# Binder mutations against a halobacterial winged helix-turn-helix domain

The target is a winged helix-turn-helix DNA-binding protein from Halobacteria, possibly a single domain of it.

Target sequence: MDQTTTIKTSRISIELRDVDEEILWLLLEGRCTPRYLAGEIGVVQQYISQRLSRLVENDVVTKVDRGLYELPDEYRQEVTADE

Starting minibinder: SEEEEEEFLSSEEIAEAFRRVLELMEELRRMIEEGALASEEGREEFRRLLRETHRLLRRLMRKIPPSREEARRRIRELGRQSIRYLFIFMAAQQ

The two are predicted to dock like this:
């Protein structure tokens, strides 16, 4: 059963699906393409692209170029500040 | 720069690292339930534990042999949970 997690902030009001959390977890390691994410997660690329669009609209993912996505620095810094 | 010259963790080392991550995850959950995120002090401690949790998960991701599919799947599950805690923390920063 696919269960959603609702996240509420004053800036962000988005219902995260399991696939969204997988995307965000993979983006912590670096920039990713939809093709890479689809392969790692095991879903069709079109679905990944749909979810990425939602995440970009909500400012939880940044599109840096055509087909290239990353986690915004403010989110990365909270869990990866040790470099 | 190709070969990750770091040796893979043994089965015992993997189990210990998972145990440590689970302890951290339980503490994070307790802090949320106890309302610790309402204070600056609690948010600072939560951030510290969350950073440690993520660092350990990244280390596990790098040092678990690719053939250990169950362990890698478990890391991804815990990674998803760490994302939830990150967003809960970001919301509390408001």
């Amino acid at each position: 059963m696919d269960q959603t997690t609702t996240i509420k902030t004053s800036r962000i009001s988005i219902e995260l699906r399991d696939v969204d959390e997988e995307i965000l977890w993979l983006l912590l390691e670096g920039r990713c393409t939809p093709r890479y994410l689809a392969g790692e997660i095991g879903v069709v690329q079109q679905y990944i692209s749909q979810r990425l669009s939602r995440l970009v609209e909500n400012d939880v993912v940044t599109k840096v170029d055509r087909g290239l996505y990353e986690l915004p620095d403010e989110y990365r810094q909270e869990v990866t500040a040790d470099e | 720069s190709e070969e990750e010259e770091e040796e893979f963790l043994s089965s015992e080392e993997i189990a210990e690292a998972f145990r440590r991550v689970l302890e951290l995850m339980e503490e994070l959950r307790r802090m949320i339930e106890e309302g610790a995120l309402a204070s600056e002090e609690g948010r600072e401690e939560f951030r510290r534990l969350l950073r440690e949790t993520h660092r350990l998960l990244r280390r596990l991701m790098r040092k678990i042999p690719p053939s250990r599919e169950e362990a890698r799947r478990r890391i991804r599950e815990l990674g998803r949970q760490s994302i939830r805690y990150l967003f809960i923390f970001m919301a509390a920063q408001q």

All structures and outcomes here are computed predictions, and none is a laboratory measurement.

## Arginines of binder helices 2 and 3

In round 1, p.Arg80Tyr is predicted to weaken binding relative to the starting design, which serves as the reference. On binder helix 3, Arg80 lies against target Glu21 and Glu22 and forms a salt bridge with the latter. Tyrosine touches target Glu22 and Trp25 but has no charge to offer these acids, a likely cost. The binder also repositions, and its Arg51 loses backbone hydrogen bonds to target Gln77 and Glu78.

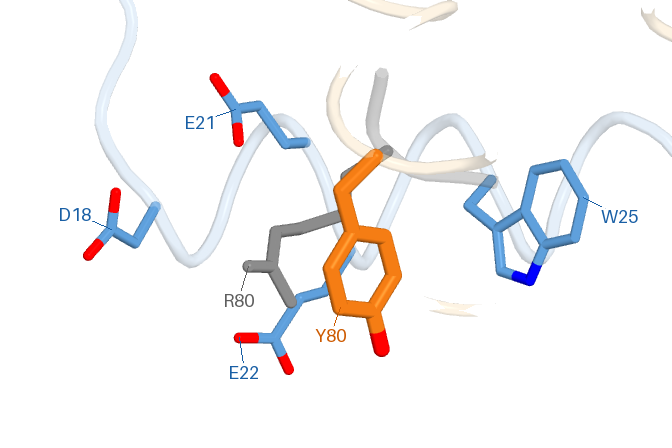
p.Arg80Tyr beside target Glu21, Glu22 and Trp25, with the old side chain in gray, the new one in orange and target residues in blue. Only one of the repeated predictions is pictured each time, with dashes for its possible hydrogen bonds; the text follows the consensus of the predictions, so the two can differ.

Round 2 tests p.Arg58Lys, which is predicted to leave binding about the same. The lysine, on helix 2, still rests against target Glu29 but lacks arginine's salt bridge, suggesting that this ion pair contributes little. The reference stays.

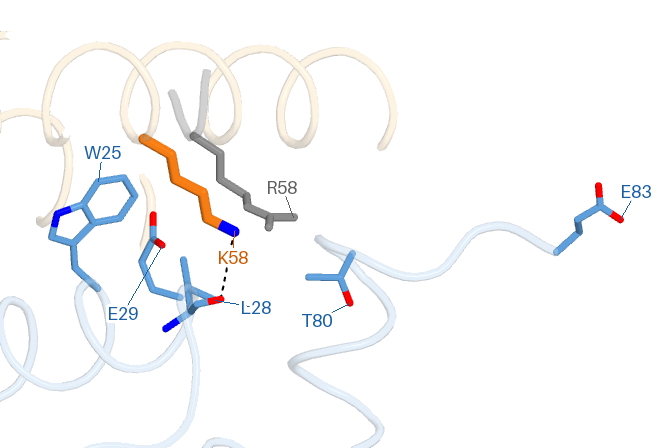
p.Arg58Lys near target Glu29 and Glu83.

The round 3 combination, p.Arg55Leu + p.Arg58Leu + p.Ile83Thr, is predicted to diminish binding sharply and is dropped. Binder position 55 only grazes the target with either residue, and Leu58 exchanges the salt bridge for contact with target Trp25 and Glu29. Binder Ile83 covers target Leu24, Trp25 and Leu28, whereas the smaller, polar threonine reaches only Leu24. Uncovering that hydrophobic patch is a plausible cause, though it is not tested separately.

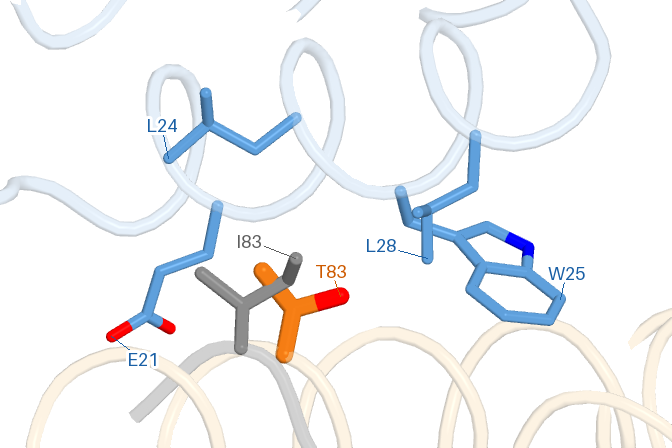
p.Ile83Thr against target Leu24, Trp25 and Leu28.

## Around target Glu78 and Trp25

In round 4, p.Arg47Gln + p.Arg59Lys + p.Met90Ile is predicted to boost binding. On helix 2, Gln47 replaces a salt bridge to target Glu78 with hydrogen bonds to that residue's side chain and backbone. Position 59 makes no lasting contact before or after. On helix 3, the branched Ile90 keeps methionine's contact with target Tyr75 and trades Glu78 for Thr9. Either new fit could help, and all three mutations enter the reference together.

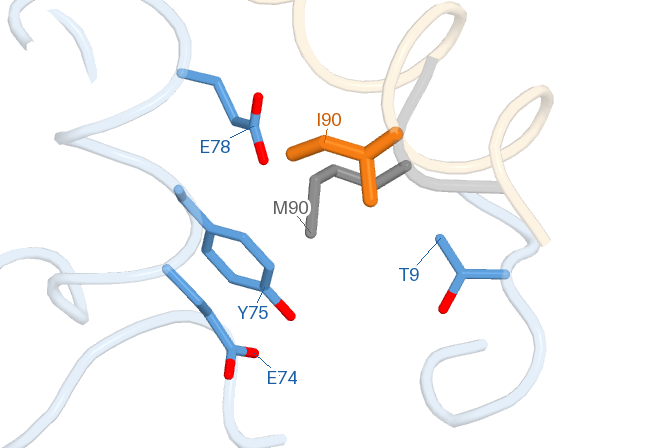
p.Met90Ile among target Thr9, Tyr75 and Glu78.

A single mutation, p.His54Asn, is predicted to strengthen binding in round 5 and is carried forward. Binder His54 lies against target Trp25 and Val79, while asparagine hydrogen-bonds to Trp25. The compact amide may suit the tryptophan's polar ring nitrogen better than the bulkier imidazole does. Binder Arg76 also gains packing against target Glu22.

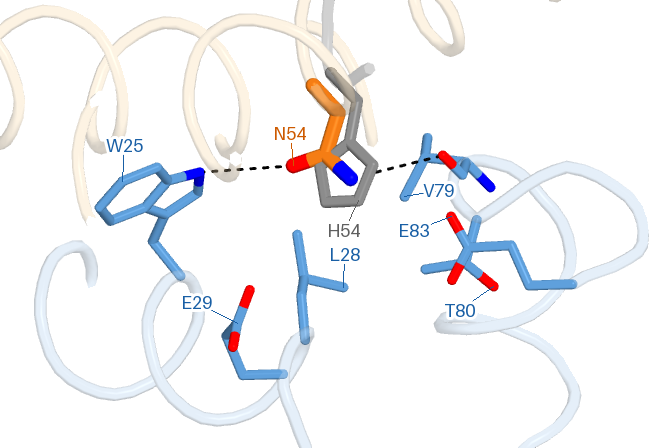
p.His54Asn near target Trp25 and Val79.

Round 6 brings p.Phe8Pro + p.Arg58Lys, with essentially no change in predicted binding or any update to the reference. Binder loop position 8 has no persistent target contact with either residue. Lys58 gives up salt bridges to target Glu29 and Glu83, again implying that they are dispensable.

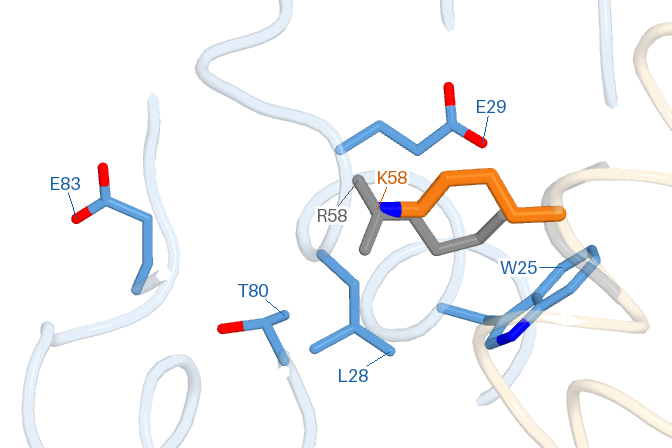
p.Arg58Lys with target Glu29 and Glu83.

## Binder helix 3 and its terminal loop

In round 7, p.Ile75Thr + p.Arg80Lys + p.Arg84Tyr is predicted to weaken binding greatly and is discarded. In the reference, binder Ile75 touches target Trp25, while Arg80 and Arg84 engage the acidic cluster of target Asp18, Glu21 and Glu22. The variant yields no reliable bound structure, so its contacts cannot be read. Disrupted charge pairing is a reasonable but unconfirmed explanation.

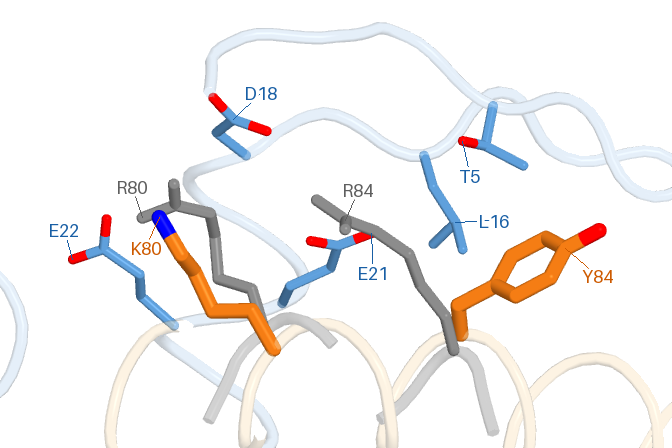
p.Arg80Lys + p.Arg84Tyr with target Thr5, Asp18, Glu21 and Glu22.

The round 8 pair, p.Leu57Ile + p.Gln94Arg, is predicted to diminish binding substantially. Binder position 57 meets target Trp25 with either side chain. Terminal Gln94 hydrogen-bonds to both the backbone and side chain of target Ser10, but arginine finds no stable partner. Losing this polar anchor may explain the drop, although isoleucine's branching could also disturb helix 2. Neither mutation is kept.

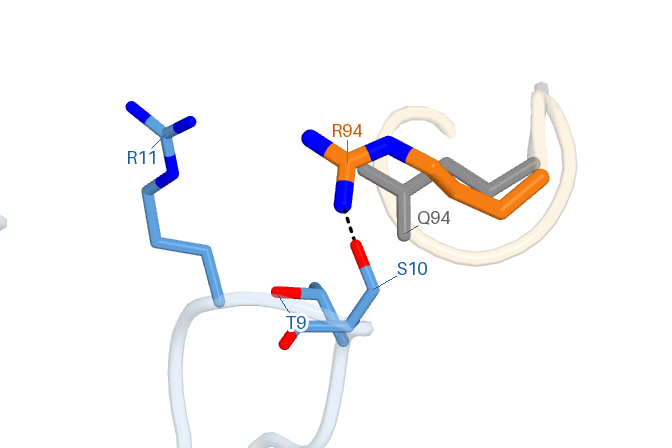
p.Gln94Arg beside target Thr9, Ser10 and Arg11.

Round 9 applies p.Gln47Lys + p.Arg80Asn, which is predicted to weaken binding markedly and is set aside. Binder Lys47 forms a salt bridge with target Glu78 in place of glutamine's hydrogen bonds. Asn80 hydrogen-bonds to the backbone of target Glu22, but loses the salt bridge there and no longer reaches Asp18. This agrees with round 1 in suggesting that position 80 needs a long, positive side chain, though Lys47 may share the cost.

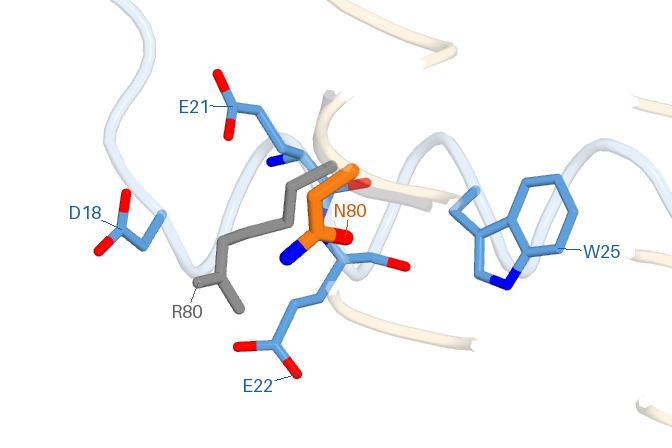
p.Arg80Asn facing target Asp18, Glu21 and Glu22.

Predicted binding holds about level with p.Ile75Val in round 10. The shorter binder side chain loses its hold on target Trp25, so that contact appears minor. The reference retains isoleucine.

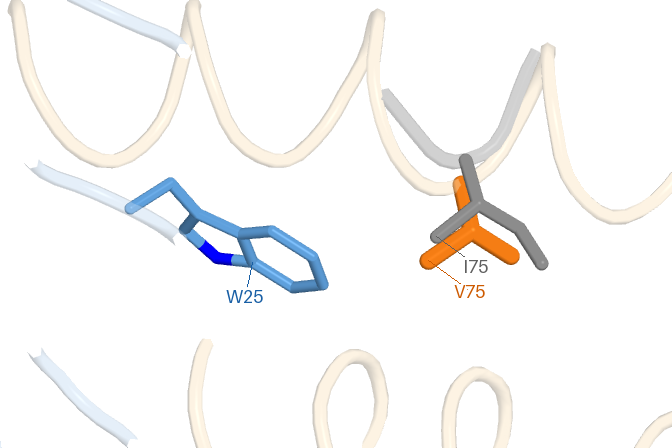
p.Ile75Val near target Trp25.

## Along target Glu29 and residues 75 to 79

In round 11, p.Gln47Thr + p.Arg58Phe + p.Arg62Met is predicted to have little effect on binding and is not adopted. Binder Thr47 only brushes target Glu78, losing the hydrogen bonds, and Met62 loses arginine's faint contact with target Glu29. Phe58 spreads across target Trp25, Leu28 and Glu29, and this packing may offset the missing polar interactions.

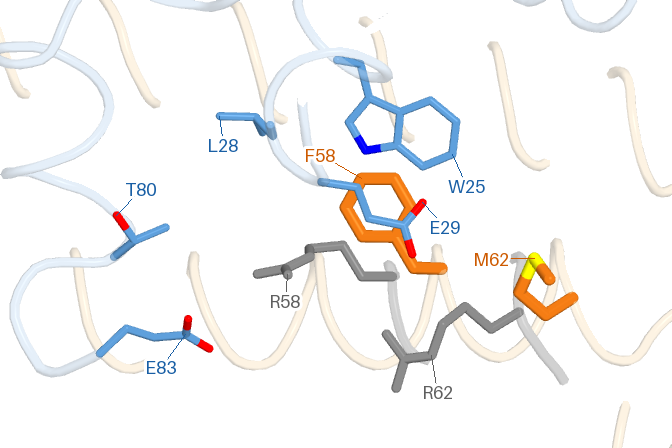
p.Arg58Phe + p.Arg62Met near target Trp25, Leu28 and Glu29.

Round 12 introduces p.Leu86Phe, which is predicted to diminish binding, so leucine remains. The ring keeps leucine's contacts with target Glu78 and Val79 and adds Tyr75. However, binder Ile83 parts from target Leu28, Arg51 loses packing against target Glu78, and Arg84 loses its hydrogen bond to target Thr5. The extra bulk may keep neighboring residues from seating closely.

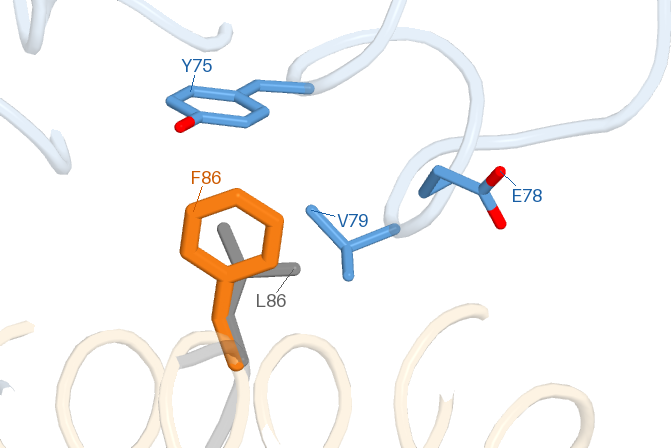
p.Leu86Phe against target Tyr75, Glu78 and Val79.

For p.Gln47Asn + p.Arg51Ile + p.Arg58Ser in round 13, predicted binding is roughly unchanged, and the reference stands. Binder Asn47 hydrogen-bonds to target Gln77 instead of Glu78. Ile51 leans on target Gln77 without arginine's backbone hydrogen bonds, and Ser58 replaces the salt bridges with a hydrogen bond to target Glu29. This face of helix 2 seems to accept alternative contacts.

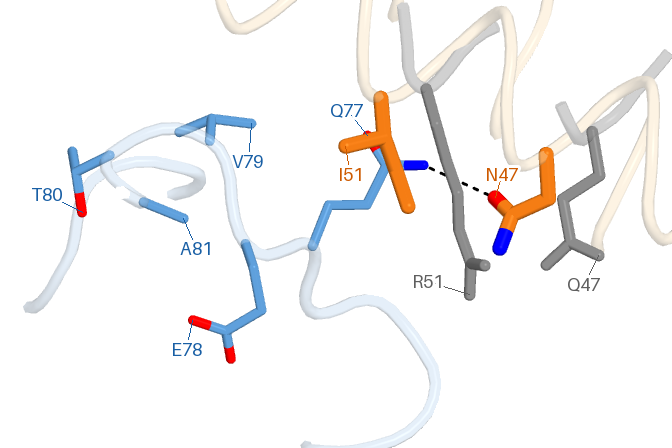
p.Arg51Ile + p.Gln47Asn along target Gln77, Glu78 and Val79.

In round 14, p.Arg84Gln + p.Leu86Ile is predicted to weaken binding severely and is rejected. Binder Gln84 hydrogen-bonds to target Thr5 and Glu21 but cannot reproduce arginine's salt bridges with Asp18 and Glu21. Ile86 keeps target Val79 and exchanges Glu78 for Leu28. The lost charge is a likely contributor, but the altered shape at position 86 may also matter.

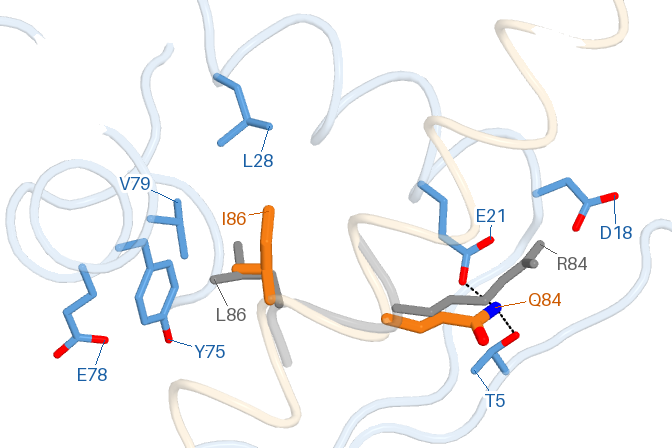
p.Arg84Gln + p.Leu86Ile with target Asp18, Glu21, Leu28 and Val79.

Round 15 combines p.Arg62Val + p.Phe89Asp + p.Ile90Met and is predicted to diminish binding by a wide margin. Binder Val62 makes no lasting contact. Asp89 loses phenylalanine's contact with target Glu78 and hydrogen-bonds to Tyr75, while Met90 leaves target Thr9 to lie among Val60, Pro72 and Tyr75. The binder settles differently, breaking the hydrogen bonds from its Gln47 to target Glu78. Repulsion between the new aspartate and that glutamate could drive the movement. None of these mutations is retained.

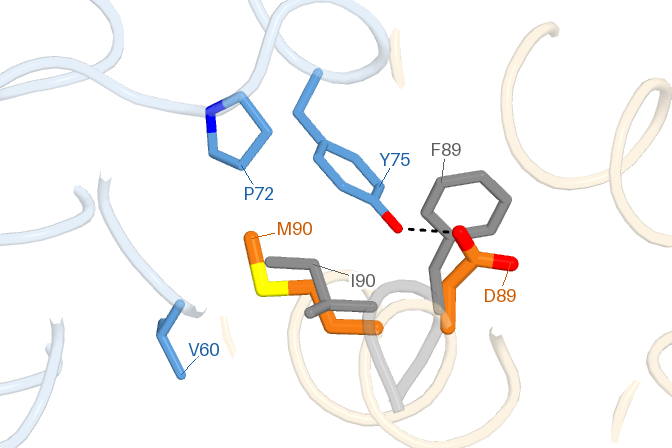
p.Ile90Met + p.Phe89Asp near target Val60, Pro72 and Tyr75, with the old binder superposed on the new pose.

## Beside target Trp25

In round 16, p.Thr53Ala + p.Ser82Val is predicted to boost binding and becomes the reference. On helix 3, Ser82 scarcely reaches target Trp25, whereas valine sets a nonpolar surface against the ring. Position 53 has no persistent target contact, but alanine may stabilize binder helix 2. Their separate contributions are unresolved.

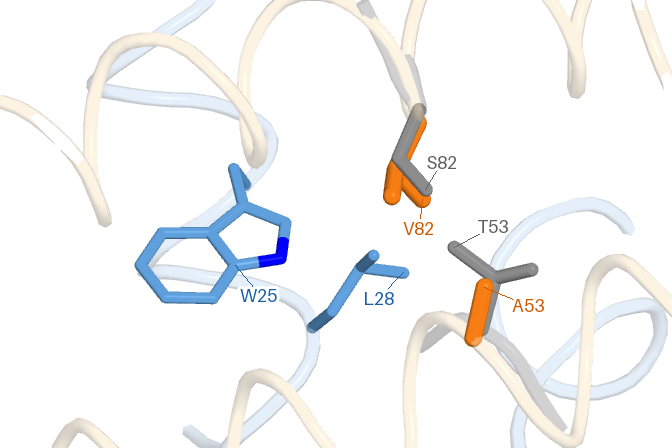
p.Ser82Val + p.Thr53Ala near target Trp25 and Leu28.

## The interface as a whole

The best design carries p.Arg47Gln + p.Thr53Ala + p.His54Asn + p.Arg59Lys + p.Ser82Val + p.Met90Ile. Its interface is modelled with confidence, and it is predicted to bind far more strongly than the starting design.

Final sequence: SEEEEEEFLSSEEIAEAFRRVLELMEELRRMIEEGALASEEGREEFQRLLREANRLLRKLMRKIPPSREEARRRIRELGRQVIRYLFIFIAAQQ

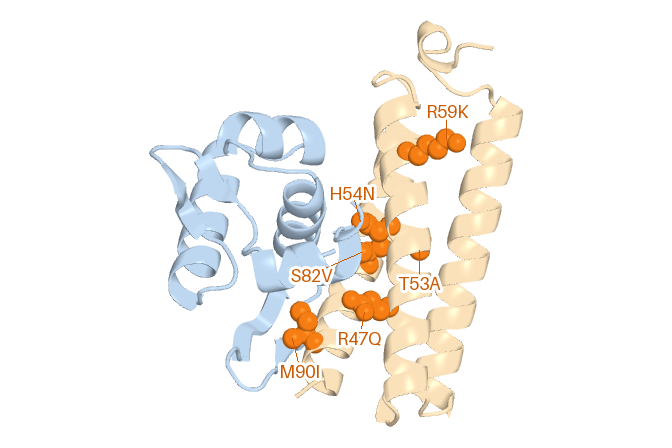
The final complex, with the target in pale blue, the binder in pale orange and side chains that differ from the start as orange spheres.

The predictions favor a binder that covers target Leu24, Trp25 and Leu28 with nonpolar side chains, here Leu57, Met61, Val82 and Ile83, while Asn54 hydrogen-bonds to the tryptophan. They also favor arginines at binder positions 80 and 84, facing target Asp18, Glu21 and Glu22. Binder Arg76 and Phe87 add polar and aromatic contacts, respectively, but are never varied.

Around target Tyr75, Glu78 and Val79, the preferred binder has leucine at 86 and hydrophobic residues at 89 and 90, with Gln94 reaching target Ser10. Binder position 58 tolerates varied chemistry, and 47, 51 and 75 show some latitude.

The clearest changes to avoid are tyrosine at binder position 80 and phenylalanine at 86, each predicted to weaken binding on its own. Combined mutations also caution against a small polar residue at 83, loss of charge at 84, an acid at 89 and arginine at 94.